The target was a globin domain-containing protein from Bacteroidota, and the sequence used may be just one domain of that protein.

Target sequence: MTNEQIQLVKQSWGKVATIDPLVVGELFYNRLFEIAPAVKPMFRNPMPEQSRKLLSMLAYVIGKLDKLDDIIDEVSKLAVRHVQYGVKEEHYGVVAVALLWTLEQGLGDNWTPSVKDAWIACYTILSGAMIQAVNQSEKAA

The site under review was a mostly helical face with a few loop residues, offering both charged and hydrophobic side chains. The starting design was a 77-residue minibinder whose position on the target could not be predicted with confidence.

Starting sequence: MSRIARERRKAMFKALLKDDPPDFDDLKLILKGFVTMTGDSPEEKRKIEEALDKLDKAKTVDELKSILIDFEKEVDQ

Co-folded model of the target and the binder:
Amino acid sequence: MTNEQIQLVKQSWGKVATIDPLVVGELFYNRLFEIAPAVKPMFRNPMPEQSRKLLSMLAYVIGKLDKLDDIIDEVSKLAVRHVQYGVKEEHYGVVAVALLWTLEQGLGDNWTPSVKDAWIACYTILSGAMIQAVNQSEKAA
Amino acid sequence: MSRIARERRKAMFKALLKDDPPDFDDLKLILKGFVTMTGDSPEEKRKIEEALDKLDKAKTVDELKSILIDFEKEVDQ
């Protein structure tokens, strides 16, 4: 992930963050449940609560992309904790599709091929680290 | 920060205090994210870094919430 890609993610996120968090969360979760209805029972909290948590976590992760090794460690621990909630490796792919679609809706014409590629690079690095951490924890157990 | 963004942030603050707390480490990460949404002036960045350090050292949900409440009072001035 290049420094240019980090800045593209941060700048585009800044534009999305001016949107109401509940609207952003509704876009994401409605899309996620449309493409993968089987994951819906894993989200027991009301949609507004889930949306606030999602937005807060995204803001933190994106704010720390300059310290990639530190944020990888933090998201890897998160991923291991969430195995107990039934999160499987295949779920990372459907989350990516829902997230990218949500960003496209929020950015409109600002959703350029370069911005899309930057978000894919970001998500690929982070989800790859999360999947690896889960696999390592299952072998060690 | 615009008046609308400040109002949304205050509403989010109140809601986060009422939300059903997740796992302690998940809550810590969520609150760290929330404090970073304050602003980007040098003074705001300093307050954010202080809050992040306090949140990292917290050992209970009550400590996390107390840190968030104190941070919000400083920011709301």

All structures and outcomes here were computed, not measured, so the effects are plausible but unverified. Each step made one or more swaps in the reference, meaning the best design up to that point.

## Step 1: positions 19 and 22

Together, p.Asp19Leu and p.Pro22Glu left the binder weaker in the prediction. Both lay in the loop between its first two helices, where one traded an acid for a hydrophobic side chain and the other replaced a rigid proline with an acid. Neither design had a reliable pose, and the two effects could not be separated. The starting design remained the reference.

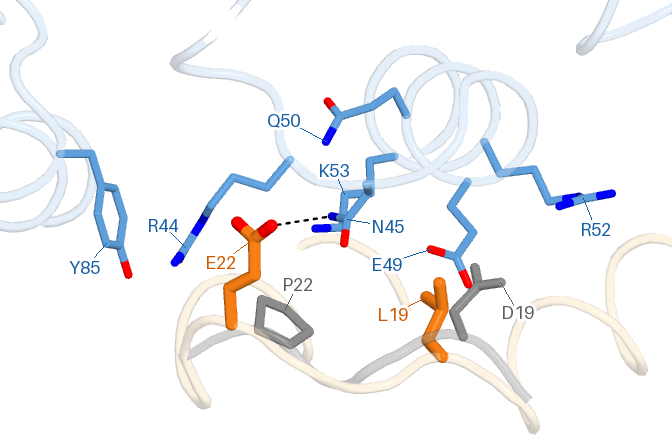
Binder swaps p.Asp19Leu and p.Pro22Glu near target Asn45, Glu49, Arg52 and Lys53, with old side chains gray, new ones orange and target residues blue. Dashes in these pictures mark polar contacts in a single prediction; the text goes by what most predictions agree on, which may be fewer bonds.

## Step 2: position 15

The p.Ala15Phe variant, modelled with the target, seemed a weaker binder and was dropped. It put a large aromatic ring in place of a methyl group on helix 1. With the binder's placement still uncertain, no contact could explain the loss.

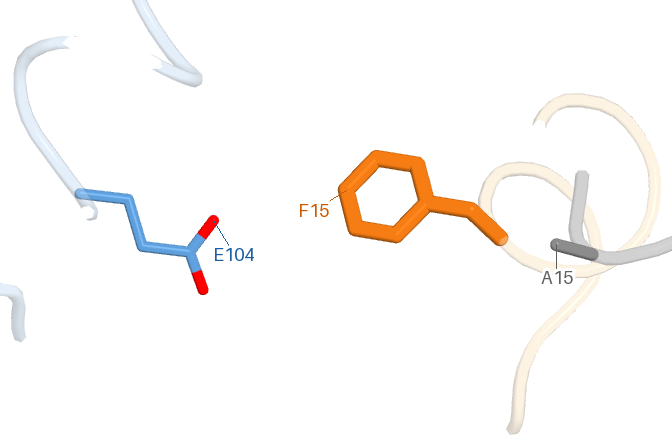
Binder swap p.Ala15Phe near target Glu104, with the old binder laid onto the new pose.

## Step 3: position 19

For p.Asp19His, predicted affinity went down. The loop exchanged a negative charge for a mostly neutral ring, the pose stayed unresolved, and Asp19 was retained.

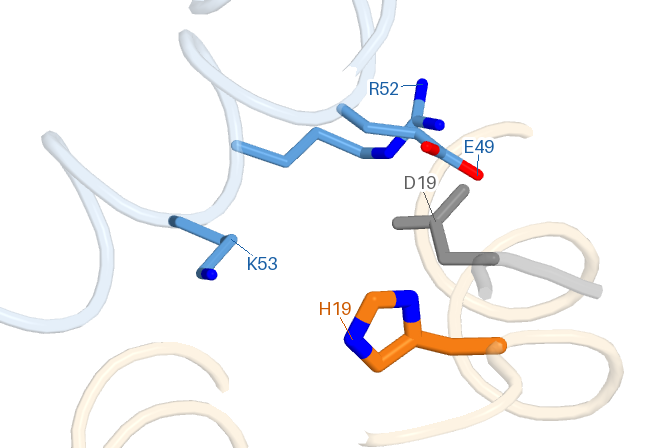
Binder swap p.Asp19His with target Glu49, Arg52 and Lys53.

## Step 4: position 20

The swap p.Asp20Leu left the binder with a weaker predicted hold and was discarded. Leucine cannot make aspartate's side-chain hydrogen bonds, which often support loops, but there were no trustworthy contacts against which to check that explanation.

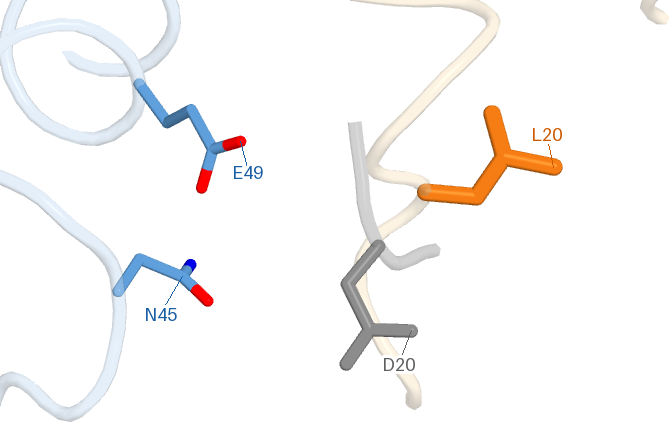
Binder swap p.Asp20Leu with target Asn45 and Glu49.

## Step 5: position 19

Modelled on its own, p.Asp19Leu appeared to weaken binding, again without a settled pose. This swap was therefore unfavorable even without its partner from step 1, which left the effect of Glu22 an open question. The reference was unchanged.

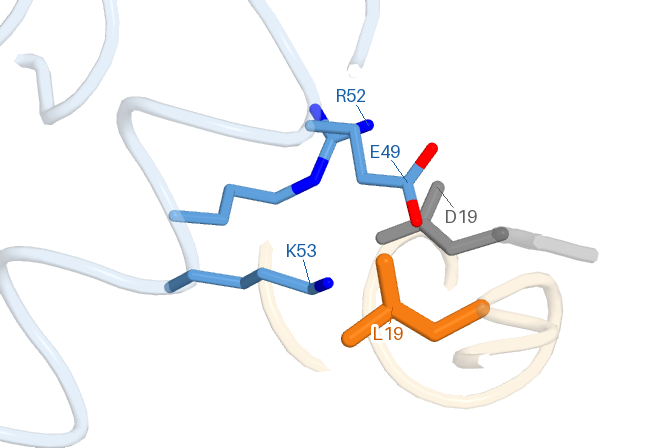
Binder swap p.Asp19Leu with target Glu49, Arg52 and Lys53.

## Step 6: positions 29 and 30

With p.Leu29Ile and p.Ile30Leu, computed affinity fell. These neighbors on helix 2 kept their size and hydrophobicity and changed only in branching. The reshaping did not anchor the binder, and neither swap was kept.

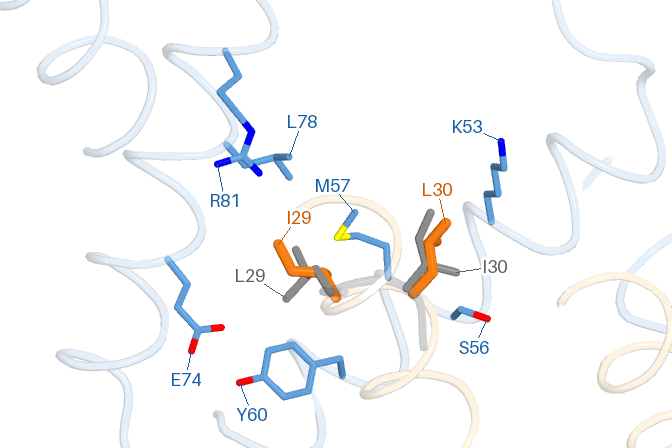
Binder swaps p.Leu29Ile and p.Ile30Leu with target residues including Lys53, Met57, Tyr60 and Leu78.

## Step 7: position 32

Introducing p.Lys32Arg made for a weaker binder in the model. Helix 2 kept its positive charge, now spread over a broader group. No dependable contacts accounted for the difference, and lysine stayed.

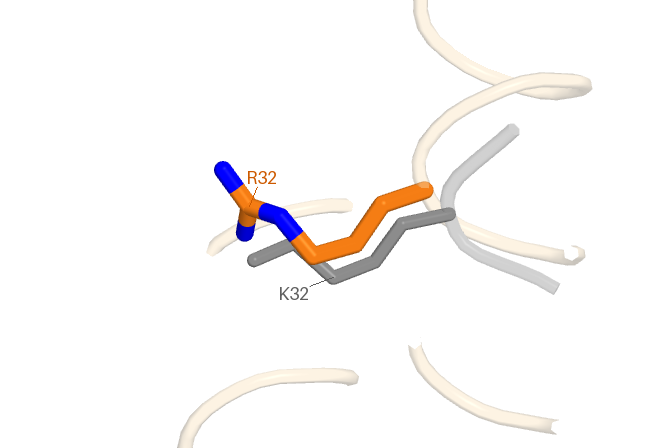
Binder swap p.Lys32Arg, with the old binder laid onto the new pose and no target residue close enough to draw.

## Step 8: positions 25 and 29

The variant carrying p.Asp25Glu and p.Leu29Thr was predicted to bind less well. On helix 2, one swap lengthened an acid and the other made a hydrophobic position smaller and more polar. The pose remained uncertain, and the pair was set aside with neither singled out as the cause.

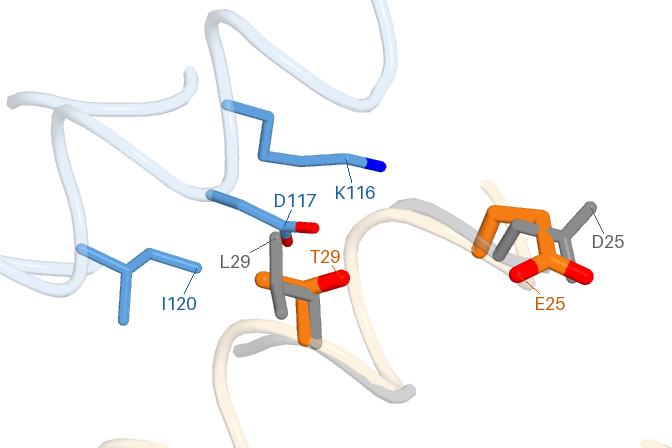
Binder swaps p.Leu29Thr and p.Asp25Glu near target Lys116, Asp117 and Ile120, with the old binder laid onto the new pose.

## Step 9: position 36

For p.Thr36Asn, the affinity prediction pointed down. Replacing a branched hydroxyl side chain with an amide farther along helix 2 produced no convincing interface to interpret, so threonine remained.

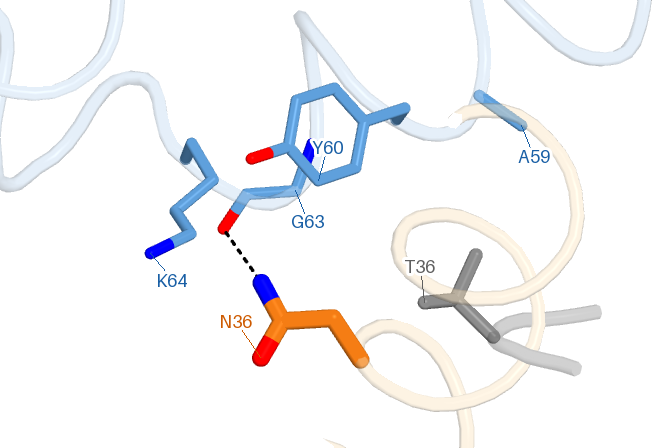
Binder swap p.Thr36Asn with target Ala59, Tyr60, Gly63 and Lys64.

## Step 10: position 29

The swap p.Leu29Arg left predicted binding weaker and was rejected. It put a long, charged side chain at a hydrophobic position on helix 2. Such a group is costly to bury, although the unresolved pose could not show whether that mattered.

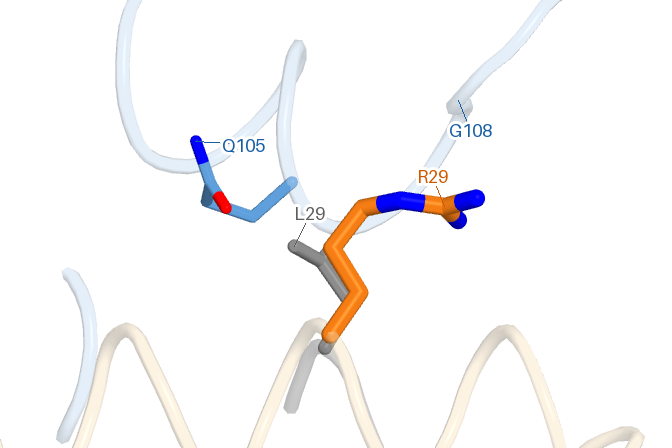
Binder swap p.Leu29Arg near target Gln105 and Gly108, with the old binder laid onto the new pose.

## Step 11: position 33

In the modelled complex, the p.Gly33His variant looked like a weaker binder. It added a polar ring where helix 2 had no side chain. The placement was again too uncertain to supply a reason, and the starting design was still the reference.

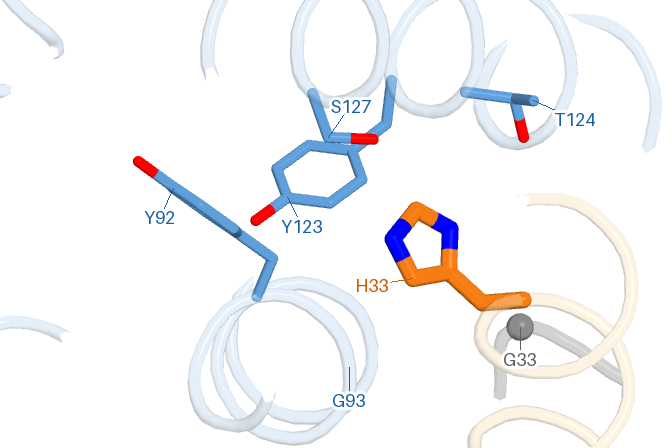
Binder swap p.Gly33His near target Tyr92, Tyr123 and Thr124, with the old binder laid onto the new pose.

## Step 12: position 29

With p.Leu29Phe, predicted affinity went up, and this variant became the reference. The binder now had a credible pose, in which Phe29 on helix 2 nestled against target Met57, Tyr60, Val61, Glu74, Val75 and Leu78.

That patch was largely hydrophobic, and a broad aromatic ring probably filled it more fully than leucine could. The same reading fitted the earlier variants: isoleucine added no bulk, threonine was smaller and polar, and arginine was charged. The first two, however, had been tried only alongside other swaps.

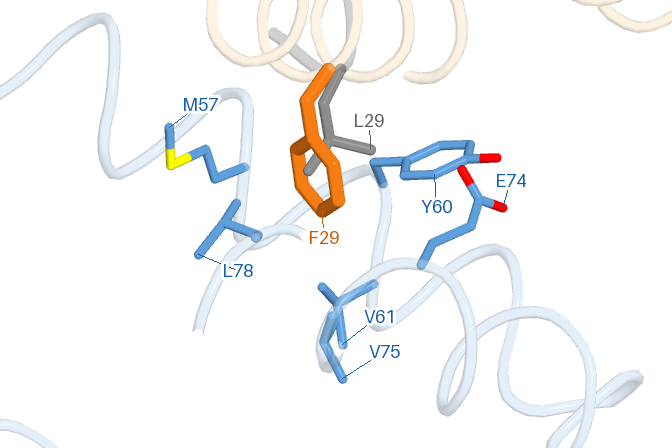
Binder swap p.Leu29Phe with target Met57, Tyr60, Val61, Glu74, Val75 and Leu78.

## Step 13: positions 22 and 32

Combining p.Pro22Ile and p.Lys32Gln left the binder weaker by prediction, and its pose became uncertain again. In the reference, loop residue Pro22 only grazed target Lys53. Binder Lys32 did more, lying against target Tyr60, hydrogen bonding to it and forming a salt bridge with Glu74.

Neutral glutamine could not keep that bridge, a plausible cost, but the isoleucine may also have contributed. Neither swap was carried forward.

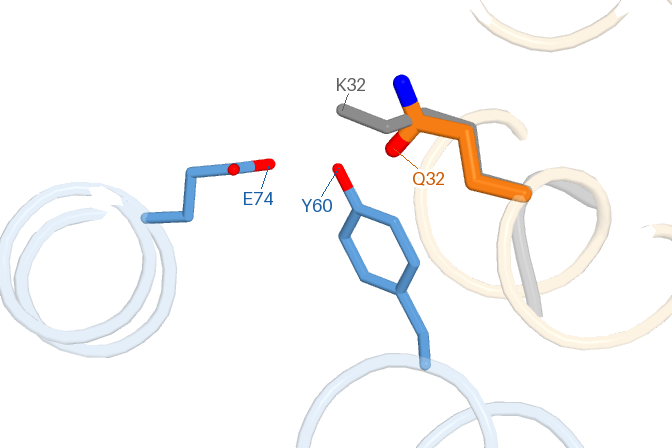
Binder swap p.Lys32Gln with target Tyr60 and Glu74.

## Step 14: positions 12 and 19

The variant with p.Met12Glu and p.Asp19Arg, modelled against the target, seemed a far weaker binder and was discarded. It lost the defined pose, in which Met12 on helix 1 had rested against target Arg52. Binder Asp19 had formed a salt bridge with that same arginine, while touching the like-charged target Glu49.

Reversing the charge at 19 would set one arginine against another, and glutamate at 12 removed a hydrophobic surface. Either could have hurt. An acid had also been preferred at 19 over leucine and histidine, though before any pose was established.

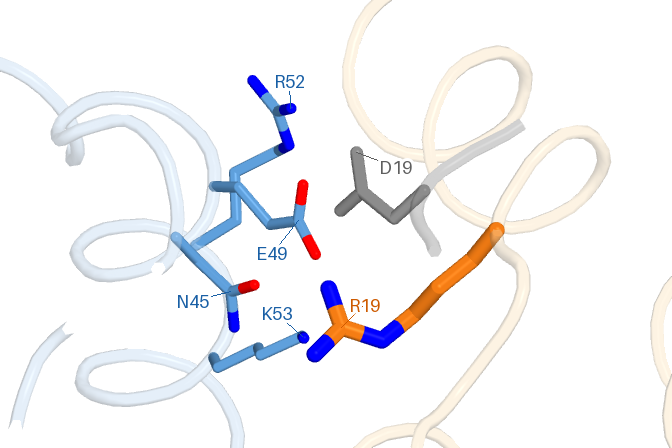
Binder swap p.Asp19Arg with target Asn45, Glu49, Arg52 and Lys53, with the variant laid onto the earlier design's pose.

## Step 15: position 8

For p.Arg8Tyr, computed affinity dropped and the binder no longer had a reliable placement. Arg8 on helix 1 had lain against target Asp20. A flexible, positive side chain presumably suited that acidic neighbor better than a neutral ring, although no salt bridge was seen. Arginine stayed.

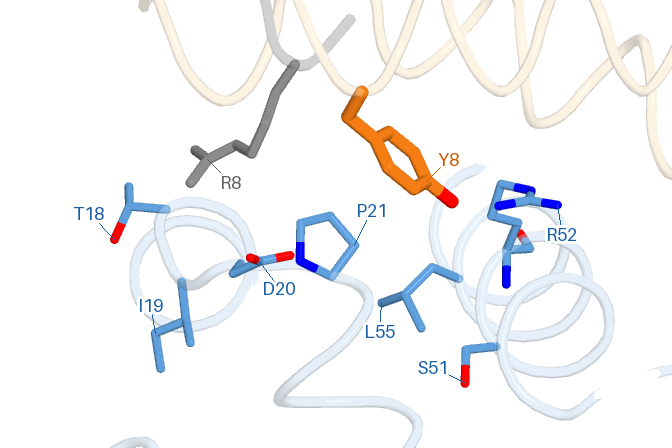
Binder swap p.Arg8Tyr with target residues including Thr18, Ile19, Asp20 and Pro21.

## Step 16: position 12

The swap p.Met12Phe left the binder weaker in the model, with its pose in doubt, and was not kept. Phenylalanine preserved the hydrophobic character, so the loss suggested that shape mattered too. Methionine's slim, flexible chain may have fitted alongside target Arg52 in a way that a rigid ring could not.

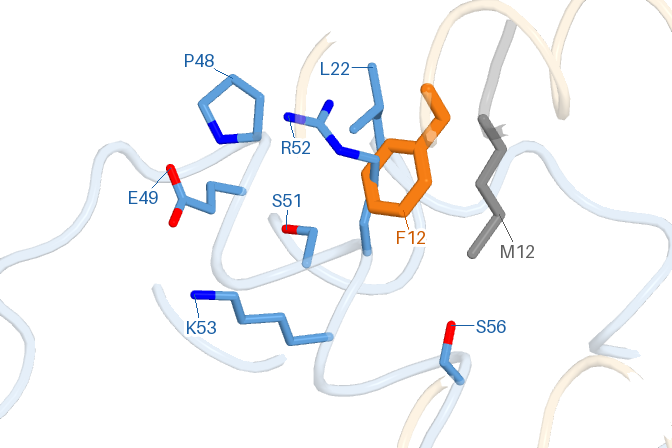
Binder swap p.Met12Phe with target residues including Arg52, Lys53 and Ser56, with the variant laid onto the earlier design's pose.

## Step 17: position 16

The modelled p.Leu16Asp variant appeared to bind more weakly and could not be placed with confidence. Leu16 had only brushed target Arg52 and Ser56, so lost contacts explained little. Aspartate is poor at supporting a helix and may have unsettled helix 1 itself. The Phe29 design remained the reference.

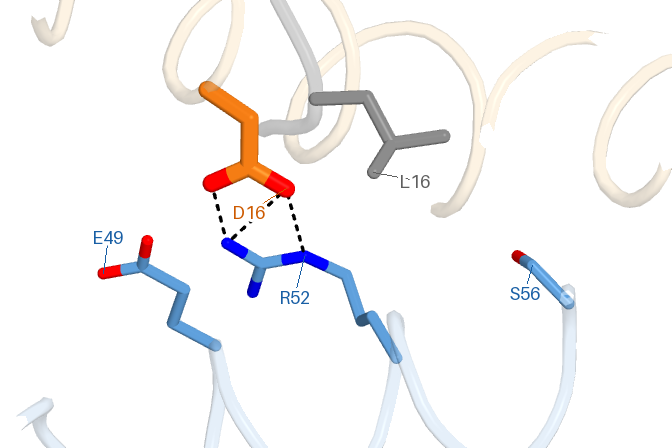
Binder swap p.Leu16Asp with target Glu49, Arg52 and Ser56.

## Step 18: position 22

With p.Pro22Glu, predicted affinity rose sharply, and the variant became the reference. Where proline had just skimmed target Lys53, glutamate lay against it and formed a salt bridge. Binder Asp19 also gained contact with Lys53. These gains apparently outweighed having binder Glu22, and now Asp20, close to the negative charge of target Glu49.

The same swap had been part of the unsuccessful pair in step 1, but that design lacked both Asp19 and Phe29. The new bridge probably paid off only with supporting contacts in place.

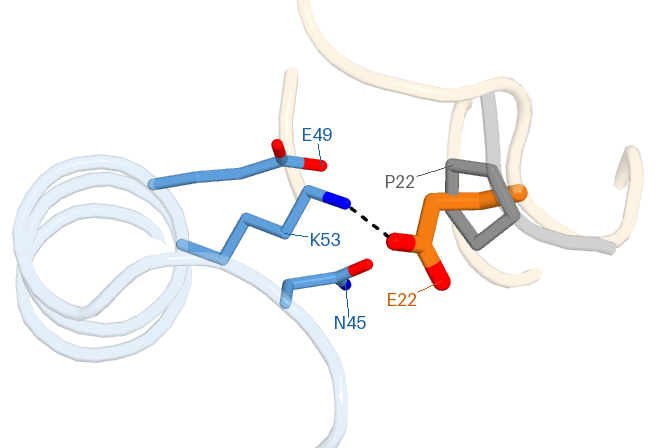
Binder swap p.Pro22Glu with target Asn45, Glu49 and Lys53.

## Step 19: positions 5 and 15

Together, p.Ala5Glu and p.Ala15Gly left the binder stronger in the prediction, and both were kept. On helix 1, Ala5 had made no consistent contact, whereas Glu5 lightly touched target Thr18. Ala15 had pressed against target Arg52, which Gly15 only grazed. Meanwhile, binder Leu16 settled against Arg52 and Met12 gained contact with target Ser56.

Removing the methyl group may have let the helix sit closer, consistent with the poor result for bulky Phe15 in the starting design. Neither swap was tested alone, so the credit belonged to the pair.

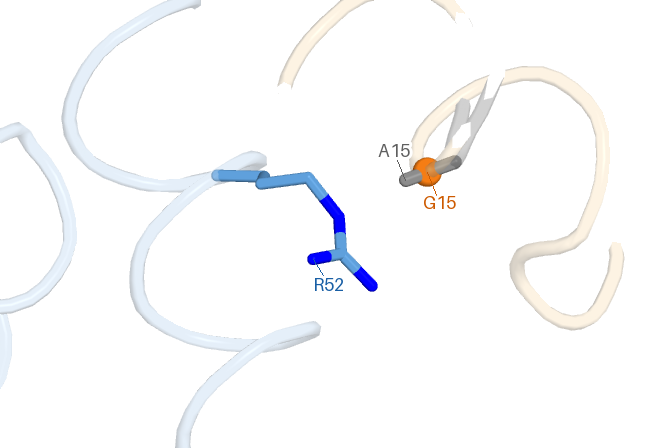
Binder swap p.Ala15Gly with target Arg52.

## The final design

The best design overall came from step 19 and carried p.Ala5Glu, p.Ala15Gly, p.Pro22Glu and p.Leu29Phe. It was predicted to bind far better than the starting design, with a confidently modelled interface.

Final sequence: MSRIERERRKAMFKGLLKDDPEDFDDLKFILKGFVTMTGDSPEEKRKIEEALDKLDKAKTVDELKSILIDFEKEVDQ

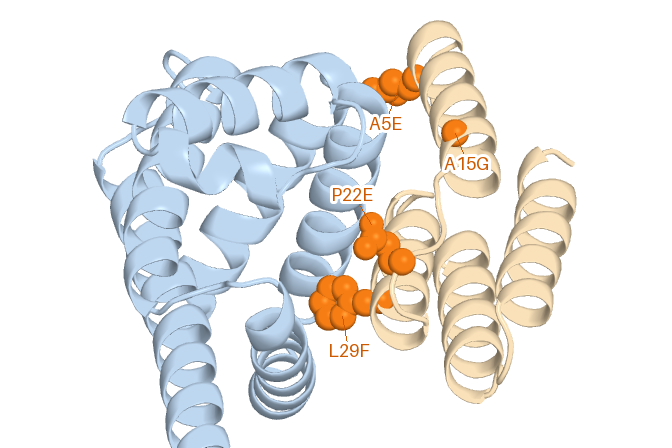
The final complex, with the target pale blue, the binder pale orange and side chains that differ from the start shown as orange spheres.

## What the predictions favored

On helix 2, the predictions favored an aromatic anchor at binder position 29, set into the target patch around Met57, Tyr60, Val61, Val75 and Leu78. Beside it, binder Lys32 engaged target Tyr60 and Glu74. Hydrophobic Ile30 met target Lys53 and Met57, and Met37 met target Ala59.

In the loop, they favored acids facing the target's basic residues: Asp19 for Arg52 and Glu22 for Lys53, even with target Glu49 nearby. In the final model, Glu22 also hydrogen bonded to target Asn45, and binder Asp20 made backbone hydrogen bonds with Glu49 and Lys53. Binder Asp23 and Asp26 formed salt bridges with target Arg81, and Asp26 hydrogen bonded to His82, although positions 23, 26 and 37 were never varied.

On helix 1, they favored flexible Met12 and hydrophobic Leu16 against target Arg52, with Arg8 lying by target Asp20 and hydrogen bonding to the backbone of Thr18. Gly15 was favored only in company with Glu5.

The predictions argued against rings at binder positions 8, 12 and 15, an acid at 16, loss of the acids at 19 or 20, and small polar or charged side chains at 29. Results from before the pose was established, or from paired swaps, were the least secure: Glu22 first appeared in a rejected design and later gave a large predicted gain.